Researcher: The target is a type II toxin-antitoxin system toxin of the RelE/ParE family, from Pseudomonadota. The site is a largely helical surface with an adjoining strand.

The target sequence is: MESKHSWPVIWTPRAHAEYLSAVRYIAAERPAIAIEQGNLVRQAAGGLADYPRVGRPGRRRGTRELVVPGTPLIVVYRIQEQEARQIQIIRFLHGAQ

The starting binder, an 89-residue minibinder, is: MSREERAKKRLLEILKKIRNRGPSDGASPEVEGAYISLAYHAIAAEYDPNLREAYAEALEEAIEVLEKLEKGEKLPEFLIDEFEELVRR

Modelled complex:
């Protein structure tokens, strides 16, 4: 465990809104699945604090994409190293749009 | 008063105290994780009443995480707003 090198992880307001929209989409048909998949999102996004480069390079320059294992959900983020050292989650996408 | 209503009231009290500390630019992974958990429990419980006990538990978890911040740690204002919205469901 790399306890001294954890990155702060923030979510932009847009990413928060997209996350809530994805959860509502899932929960409207399968409420218990929304909980299960939301827990997987919590684990995957939390893991970025310790492993910021686990996602693949994103479609836009300077972004990375983490597919949440076992789900169609995608976390789009960037690693900021200047001014504020942090992981910034900028988008949250459901693959079955 | 129900478990859920007591937790909602307590969490709103904590959020008011944190807002009075002024804003910050970010939150810890623990706070973001508590938000993520509260969100999916709140929304799932809207669609399935059998999940409201799990939502009450998620409210209590958020209280536990945020009480650590009573030592002066600050949160972004939009995140406080988002927590409050989830409590009001």
């Amino acid at each position: 465990m790399e306890s001294k090198h954890s990155w702060p992880v923030i979510w932009t307001p847009r990413a928060h809104a997209e996350y809530l929209s994805a959860v509502r989409y899932i929960a409207a048909e399968r409420p218990a699945i929304a909980i299960e998949q939301g827990n997987l999102v919590r684990q995957a996004a939390g893991g970025l604090a310790d492993y910021p480069r686990v996602g693949r390079p994103g479609r836009r320059r300077g972004t990375r994409e983490l597919v949440v294992p076992g789900t169609p959900l995608i976390v789009v983020y960037r690693i900021q190293e200047q001014e504020a050292r942090q992981i910034q989650i900028i988008r949250f996408l459901h693959g079955a749009q | 008063m129900s478990r859920e209503e007591r937790a909602k009231k307590r969490l709103l009290e904590i959020l008011k105290k944190i807002r009075n500390r002024g804003p910050s630019d970010g939150a810890s992974p623990e706070v973001e994780g508590a938000y993520i958990s509260l969100a999916y429990h709140a929304i799932a419980a809207e669609y399935d009443p059998n999940l409201r006990e799990a939502y009450a538990e998620a409210l209590e978890e958020a209280i536990e995480v945020l009480e650590k911040l009573e030592k002066g740690e600050k949160l972004p204002e939009f995140l406080i707003d988002e927590f409050e919205e989830l409590v009001r469901r």

Modeller: Every structure and outcome here is a computed prediction, not an experimental measurement. The binder lays its second helix along the site, with further contacts from its third and fourth helices.

Researcher: The binder's H41, in the second helix, rests against target I35. What does H41A do to the strength of the complex?

Modeller: It is predicted to weaken it greatly. Alanine hardly reaches I35, and binder S37 trades packing against target R42 for a hydrogen bond to it. Lost cover over I35 may matter in this setting, though the contacts hardly explain so large a drop. The starting design remains the running best.

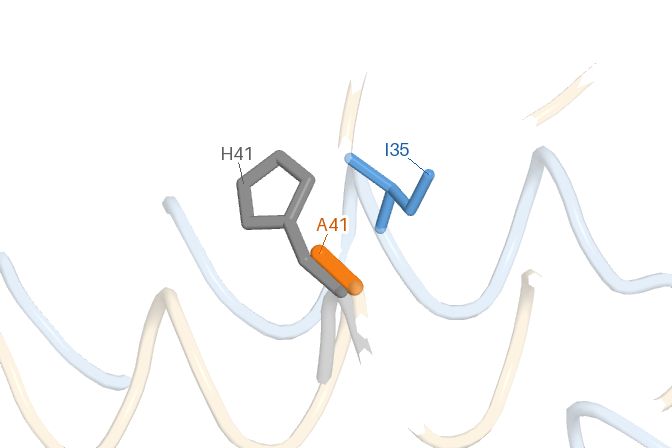
H41A beside target I35, with the old side chain gray, the new one orange and target residues blue. Only one of the repeated predictions is pictured each time, with dashes for its possible hydrogen bonds; the text follows the consensus of the predictions, so the two can differ.

Researcher: In the same helix, binder Y35 lies against target H16. Is the Y35F mutant a stronger binder?

Modeller: Yes, it is predicted to be stronger. Phenylalanine keeps H16 and also meets target L20, although binder Y40 loses touch with target V23. Without its hydroxyl, the ring probably sits more comfortably beside the nonpolar leucine. This mutant becomes the running best.

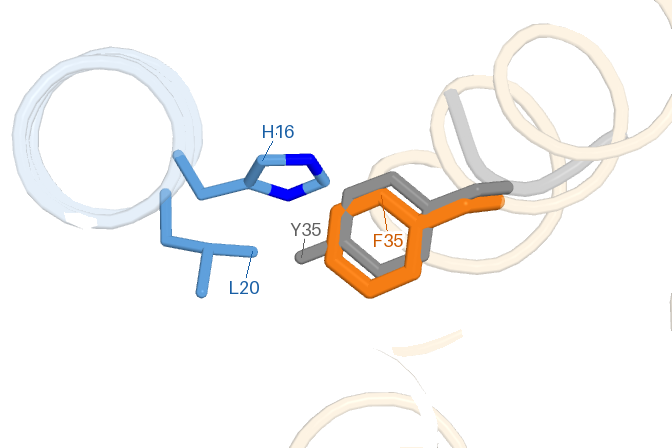
Y35F with target H16 and L20.

Researcher: Binder E32, early in that helix, packs against target W11 and hydrogen-bonds to its backbone and to target H16. Does E32N enhance binding?

Modeller: No, it reduces predicted binding. Asparagine bonds to the backbone of target V9 instead. Some packing appears elsewhere, but binder F35 loses target L20. Glutamate's reach and charge seem suited to bridging W11 and H16, so E32 stays.

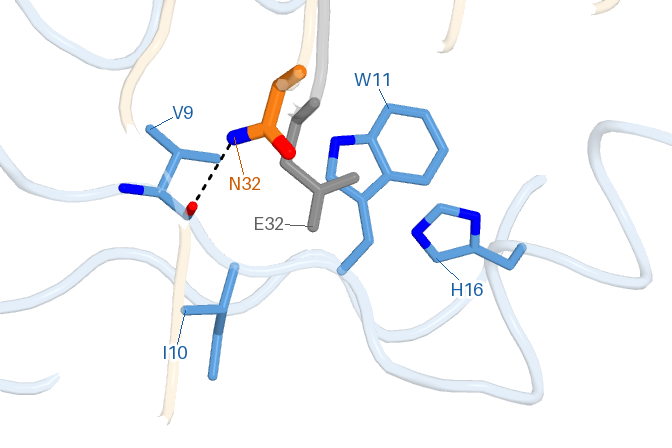
E32N with target V9, I10, W11 and H16.

Researcher: How does E32W, replacing the same link to W11 and H16, change affinity?

Modeller: The prediction is that it lowers it sharply. No reliable bound arrangement emerges, so there are no new contacts to describe. Tryptophan is bulky and presumably cannot accept hydrogen bonds as the carboxylate does. The replacement is dropped.

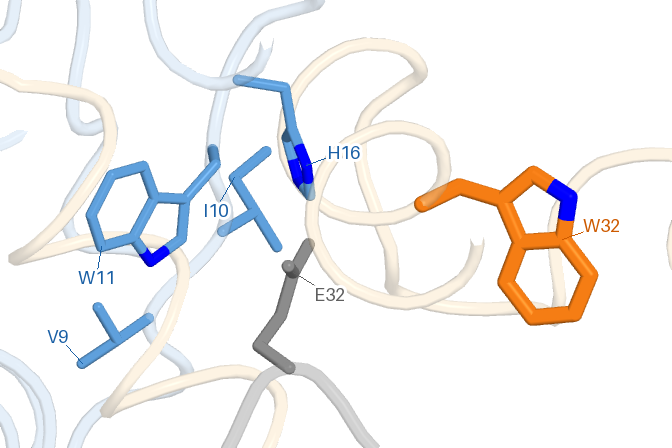
E32W laid onto the earlier design's pose, with target V9, I10, W11 and H16.

Researcher: Binder Y40, midway along the helix, touches target I35, G38 and N39. How should Y40F rank against the running best?

Modeller: Below it in predicted binding. The ring now meets target Y19, V23, A34, Q37 and G38, and despite some added packing elsewhere, binder F35 loses target L20. A large ring may be awkward to accommodate here, and its shift could disturb its neighbours. Y40 stays for now.

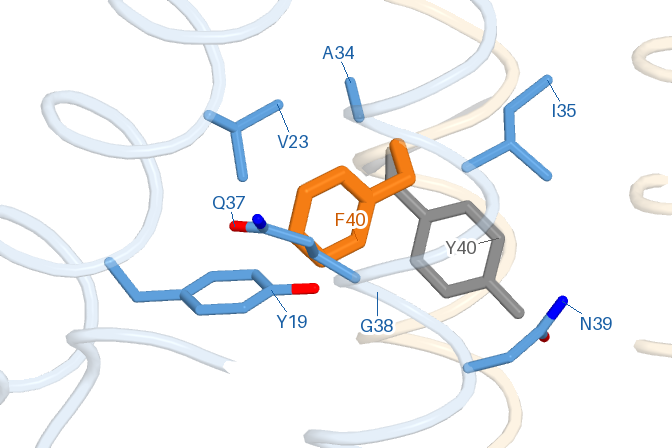
Y40F with target Y19, V23, A34, I35, Q37, G38 and N39.

Researcher: Near the helix's far end, binder Y47 covers target A27, A28 and P31. What does Y47D do to binding?

Modeller: It weakens predicted binding severely, and the model cannot place the binder with confidence. These target residues are nonpolar, so a short, charged aspartate would probably cover little and find nothing to compensate for shedding its water. Tyrosine is retained.

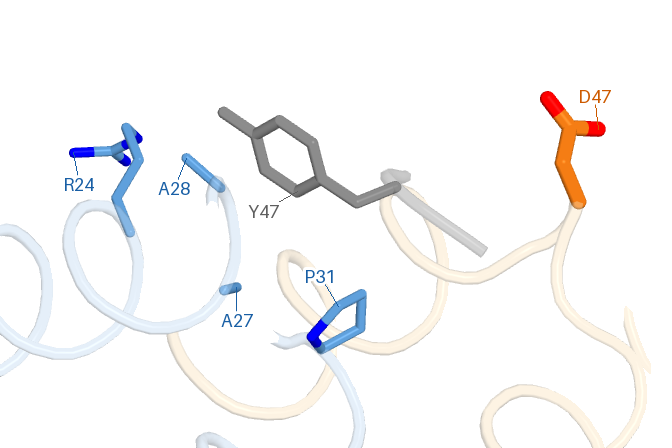
Y47D laid onto the earlier design's pose, with target R24, A27, A28 and P31.

Researcher: A turn earlier, binder A44 sits against target P31 and I35. What does A44I do to the strength of the complex?

Modeller: It is expected to weaken it greatly, again with no dependable pose. Alanine already reaches the target, so a branched isoleucine probably holds the helices apart. A44 stays.

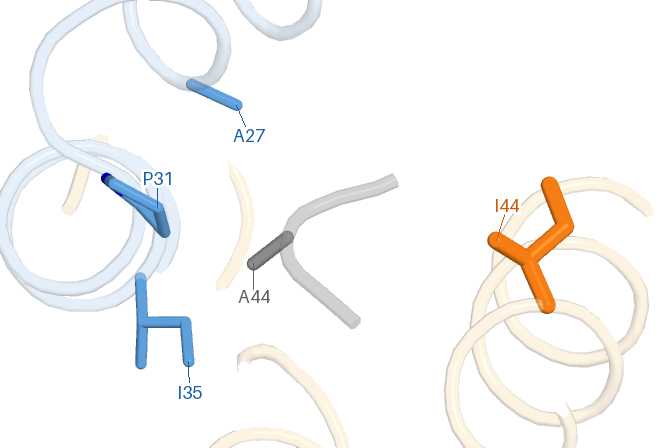
A44I laid onto the earlier design's pose, with target A27, P31 and I35.

Researcher: Back at binder Y40, against target I35, G38 and N39, is the Y40A mutant a stronger binder?

Modeller: Yes, stronger in the prediction. Alanine only grazes target Y19, V23, A34, I35 and G38, while binder I36 gains packing against target V41. Removing the ring plausibly lets the helix settle more comfortably, an advantage that swapping one ring for another cannot offer. The running best now carries Y35F and Y40A.

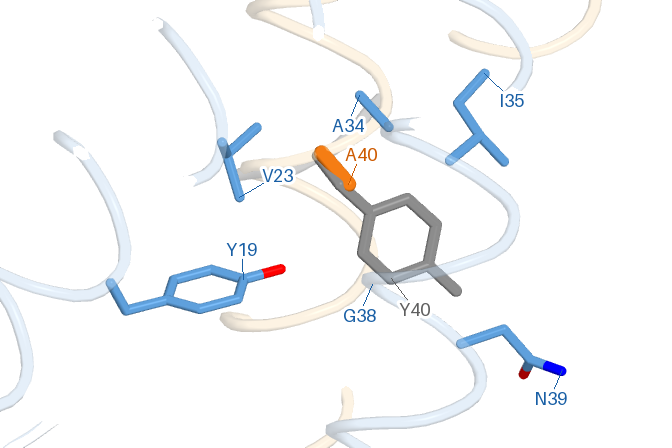
Y40A with target Y19, V23, A34, I35, G38 and N39.

Researcher: In this new background, binder H41 still leans on target I35. Does H41A enhance binding here?

Modeller: No, predicted binding is essentially unaltered. Alanine again scarcely touches I35. Binder S37 gains hydrogen bonds to target N39 and R42, and binder E82 loses its packing against target H16. Those bonds may compensate, or the improved interface may rely less on histidine. Either way, the same replacement can behave very differently in two backgrounds. H41 is kept.

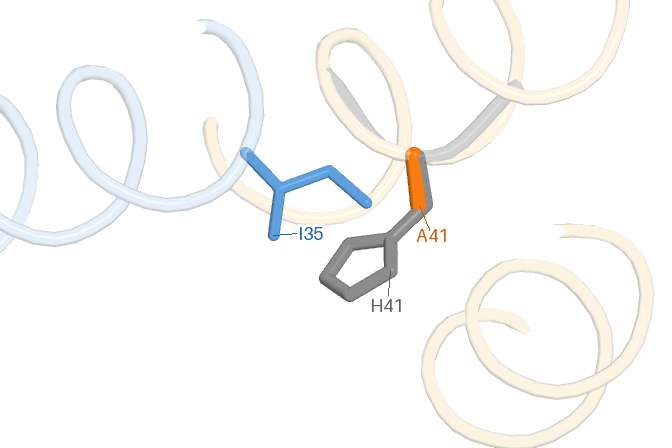
H41A with target I35.

Researcher: Binder G26, in the loop before the second helix, just brushes target I10. How does G26S change affinity?

Modeller: It probably leaves it unchanged, according to the model. Serine only skims target I10 and Q86, apparently too peripheral to matter. The running best stands.

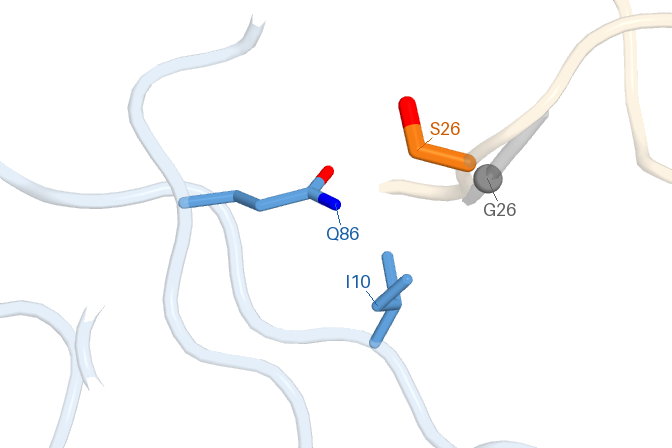
G26S with target I10 and Q86.

Researcher: Returning to binder Y47, over target A27, A28 and P31, how should Y47M rank against the running best?

Modeller: Level with it in predicted binding. Methionine keeps target A27 and P31 but gives up A28. Taken with the aspartate mutant, this suggests the patch needs nonpolar cover with some reach, aromatic or not. With no gain, Y47 stays.

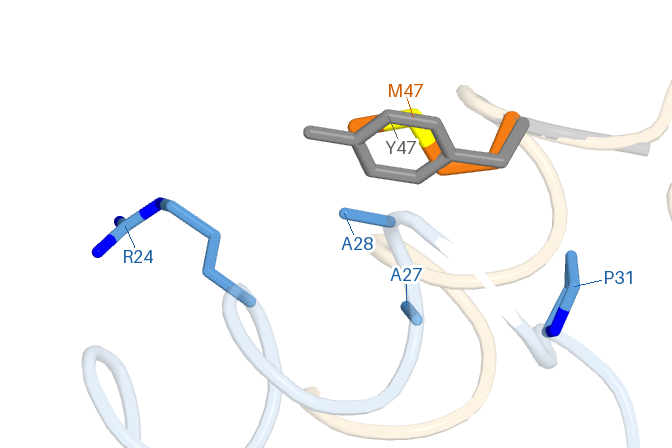
Y47M with target R24, A27, A28 and P31.

Researcher: With alanine now at position 40, binder A44 still meets target P31 and I35. What does A44I do to binding?

Modeller: It weakens predicted binding greatly here too. This time there is a pose, in which isoleucine touches target P31, A34 and I35. But binder Y47 and L51 both lose P31, and binder G33 loses its backbone hydrogen bond to target R42. The larger side chain seems to act as a wedge, gaining contact locally at its neighbours' expense. It is not carried forward.

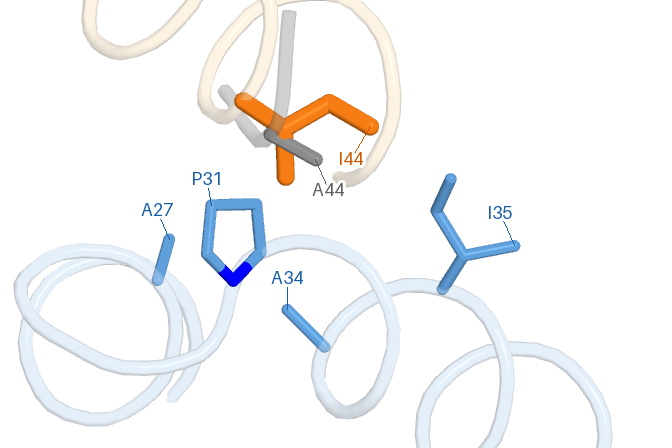
A44I with target A27, P31, A34 and I35.

Researcher: The binder's own A27, a loop residue, lightly touches target V9 and I10. What does A27V do to the strength of the complex?

Modeller: Nothing notable is predicted. Valine packs against target I10, as binder E32 now does too. Contact at this edge probably buries too little to help, and alanine stays.

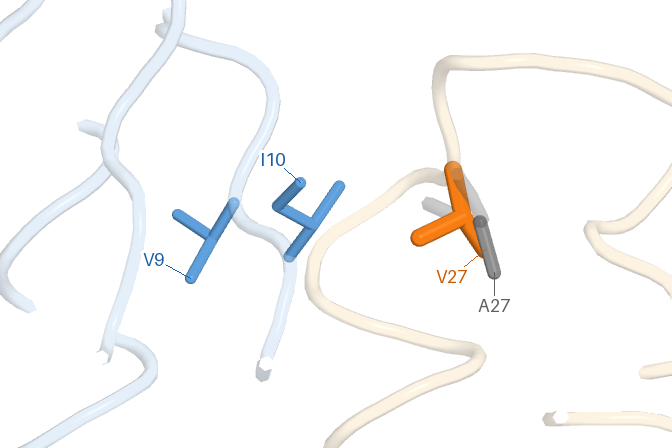
Binder replacement A27V with target V9 and I10.

Researcher: Binder L51, in the third helix, contacts target P31 and I35. Is the L51V mutant a stronger binder?

Modeller: No, it is predicted to bind about as well. The shorter valine keeps I35 and lets go of P31, perhaps harmlessly because binder A44, Y47 and D48 also cover that proline. L51 remains.

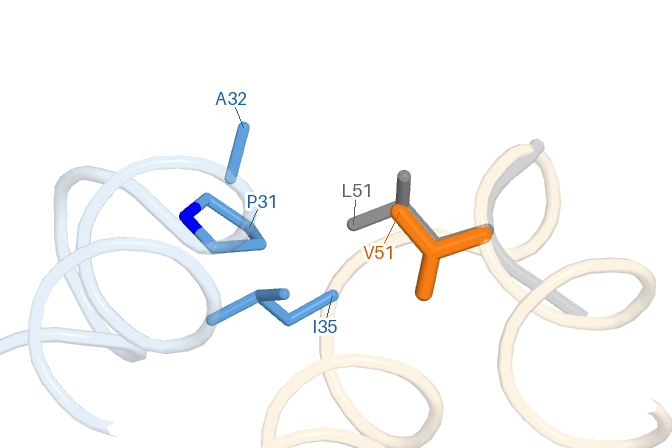
L51V with target P31, A32 and I35.

Researcher: The binder's A34, in the second helix, makes only glancing contact with target R42. Does A34I enhance binding?

Modeller: No, computed binding is about the same. Isoleucine is just as marginal to R42, while binder E82 loses its hydrogen bond and packing with target H16. Position 34 probably points mostly away from the target. The replacement is not kept.

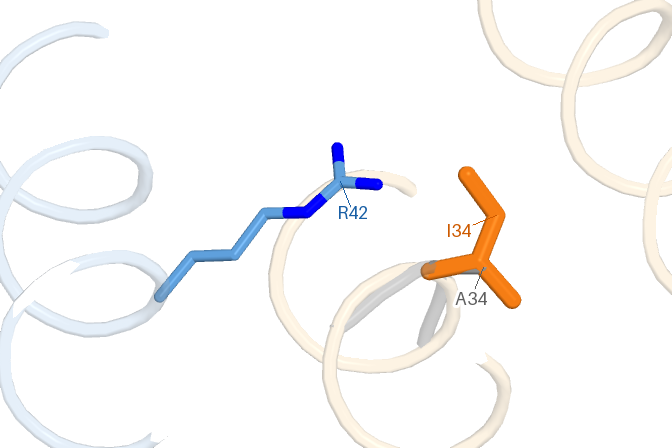
Binder replacement A34I with target R42.

Researcher: Binder A40 lies in light contact with target Y19, V23, A34, I35 and G38. How does A40R change affinity?

Modeller: It is predicted to lower it steeply, leaving no trustworthy pose. Arginine would probably force both bulk and charge into a tight, mostly nonpolar space. That fits alanine outperforming the rings, and A40 stays.

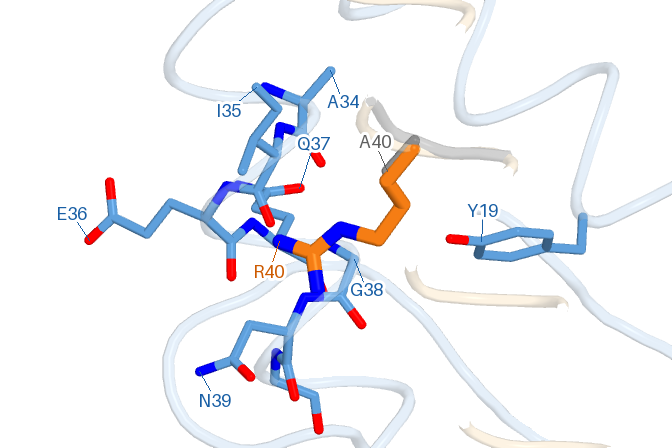
A40R laid onto the earlier design's pose, with target Y19, A34, I35, G38 and neighbouring residues.

Researcher: Binder A34 still only grazes target R42. How should A34D rank against the running best?

Modeller: Level with it, by prediction. Despite the opposite charges, aspartate hardly touches R42 and forms no salt bridge. As with isoleucine, the side chain seems poorly placed to engage, so alanine remains.

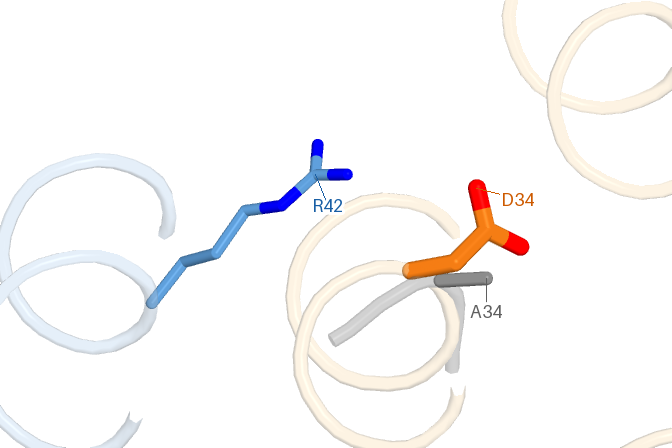
Binder replacement A34D with target R42.

Researcher: Which design is best overall?

Modeller: The one carrying Y35F and Y40A. Its predicted binding is far better than the starting design's, and its interface is modelled with confidence.

Its sequence is: MSREERAKKRLLEILKKIRNRGPSDGASPEVEGAFISLAAHAIAAEYDPNLREAYAEALEEAIEVLEKLEKGEKLPEFLIDEFEELVRR

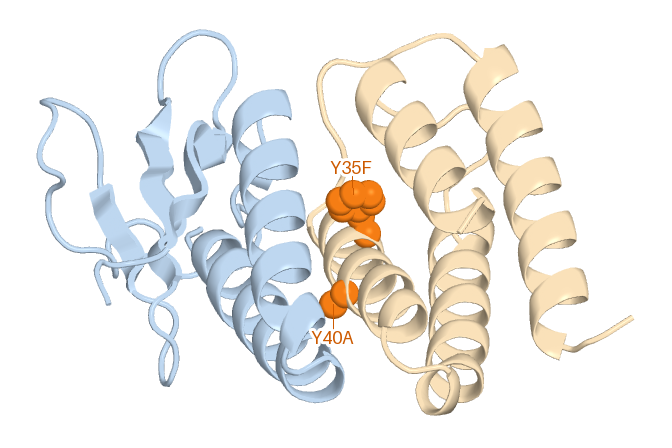
The whole final complex, with the target pale blue, the binder pale orange and the side chains that differ from the start as orange spheres.

Researcher: What does this target want from a binder?

Modeller: The predictions favor a closely seated helix with small side chains in the middle of its contact face. Binder positions 40 and 44 do best as alanine, facing the target surface around P31, I35 and G38. On either side, they favor larger nonpolar groups: phenylalanine at 35 against target H16 and L20, and tyrosine or methionine at 47 over target A27 and P31. Glutamate is preferred at 32, where it hydrogen-bonds to the target's W11 backbone and H16.

Binder I36, I43 and F78 also pack into the modelled interface, and the backbone of binder G33 bonds to target R42, but no replacement tests them. Histidine is the safer choice at 41, since its loss is costly in one background. Positions 26, 27, 34 and 51 tolerate the replacements tried without benefiting.

The predictions argue against bulk at 40 or 44, a buried charge at 40, aspartate at 47, and asparagine or tryptophan at 32. Against this target, extra contact is a poor trade when it appears to unseat the rest of the helix.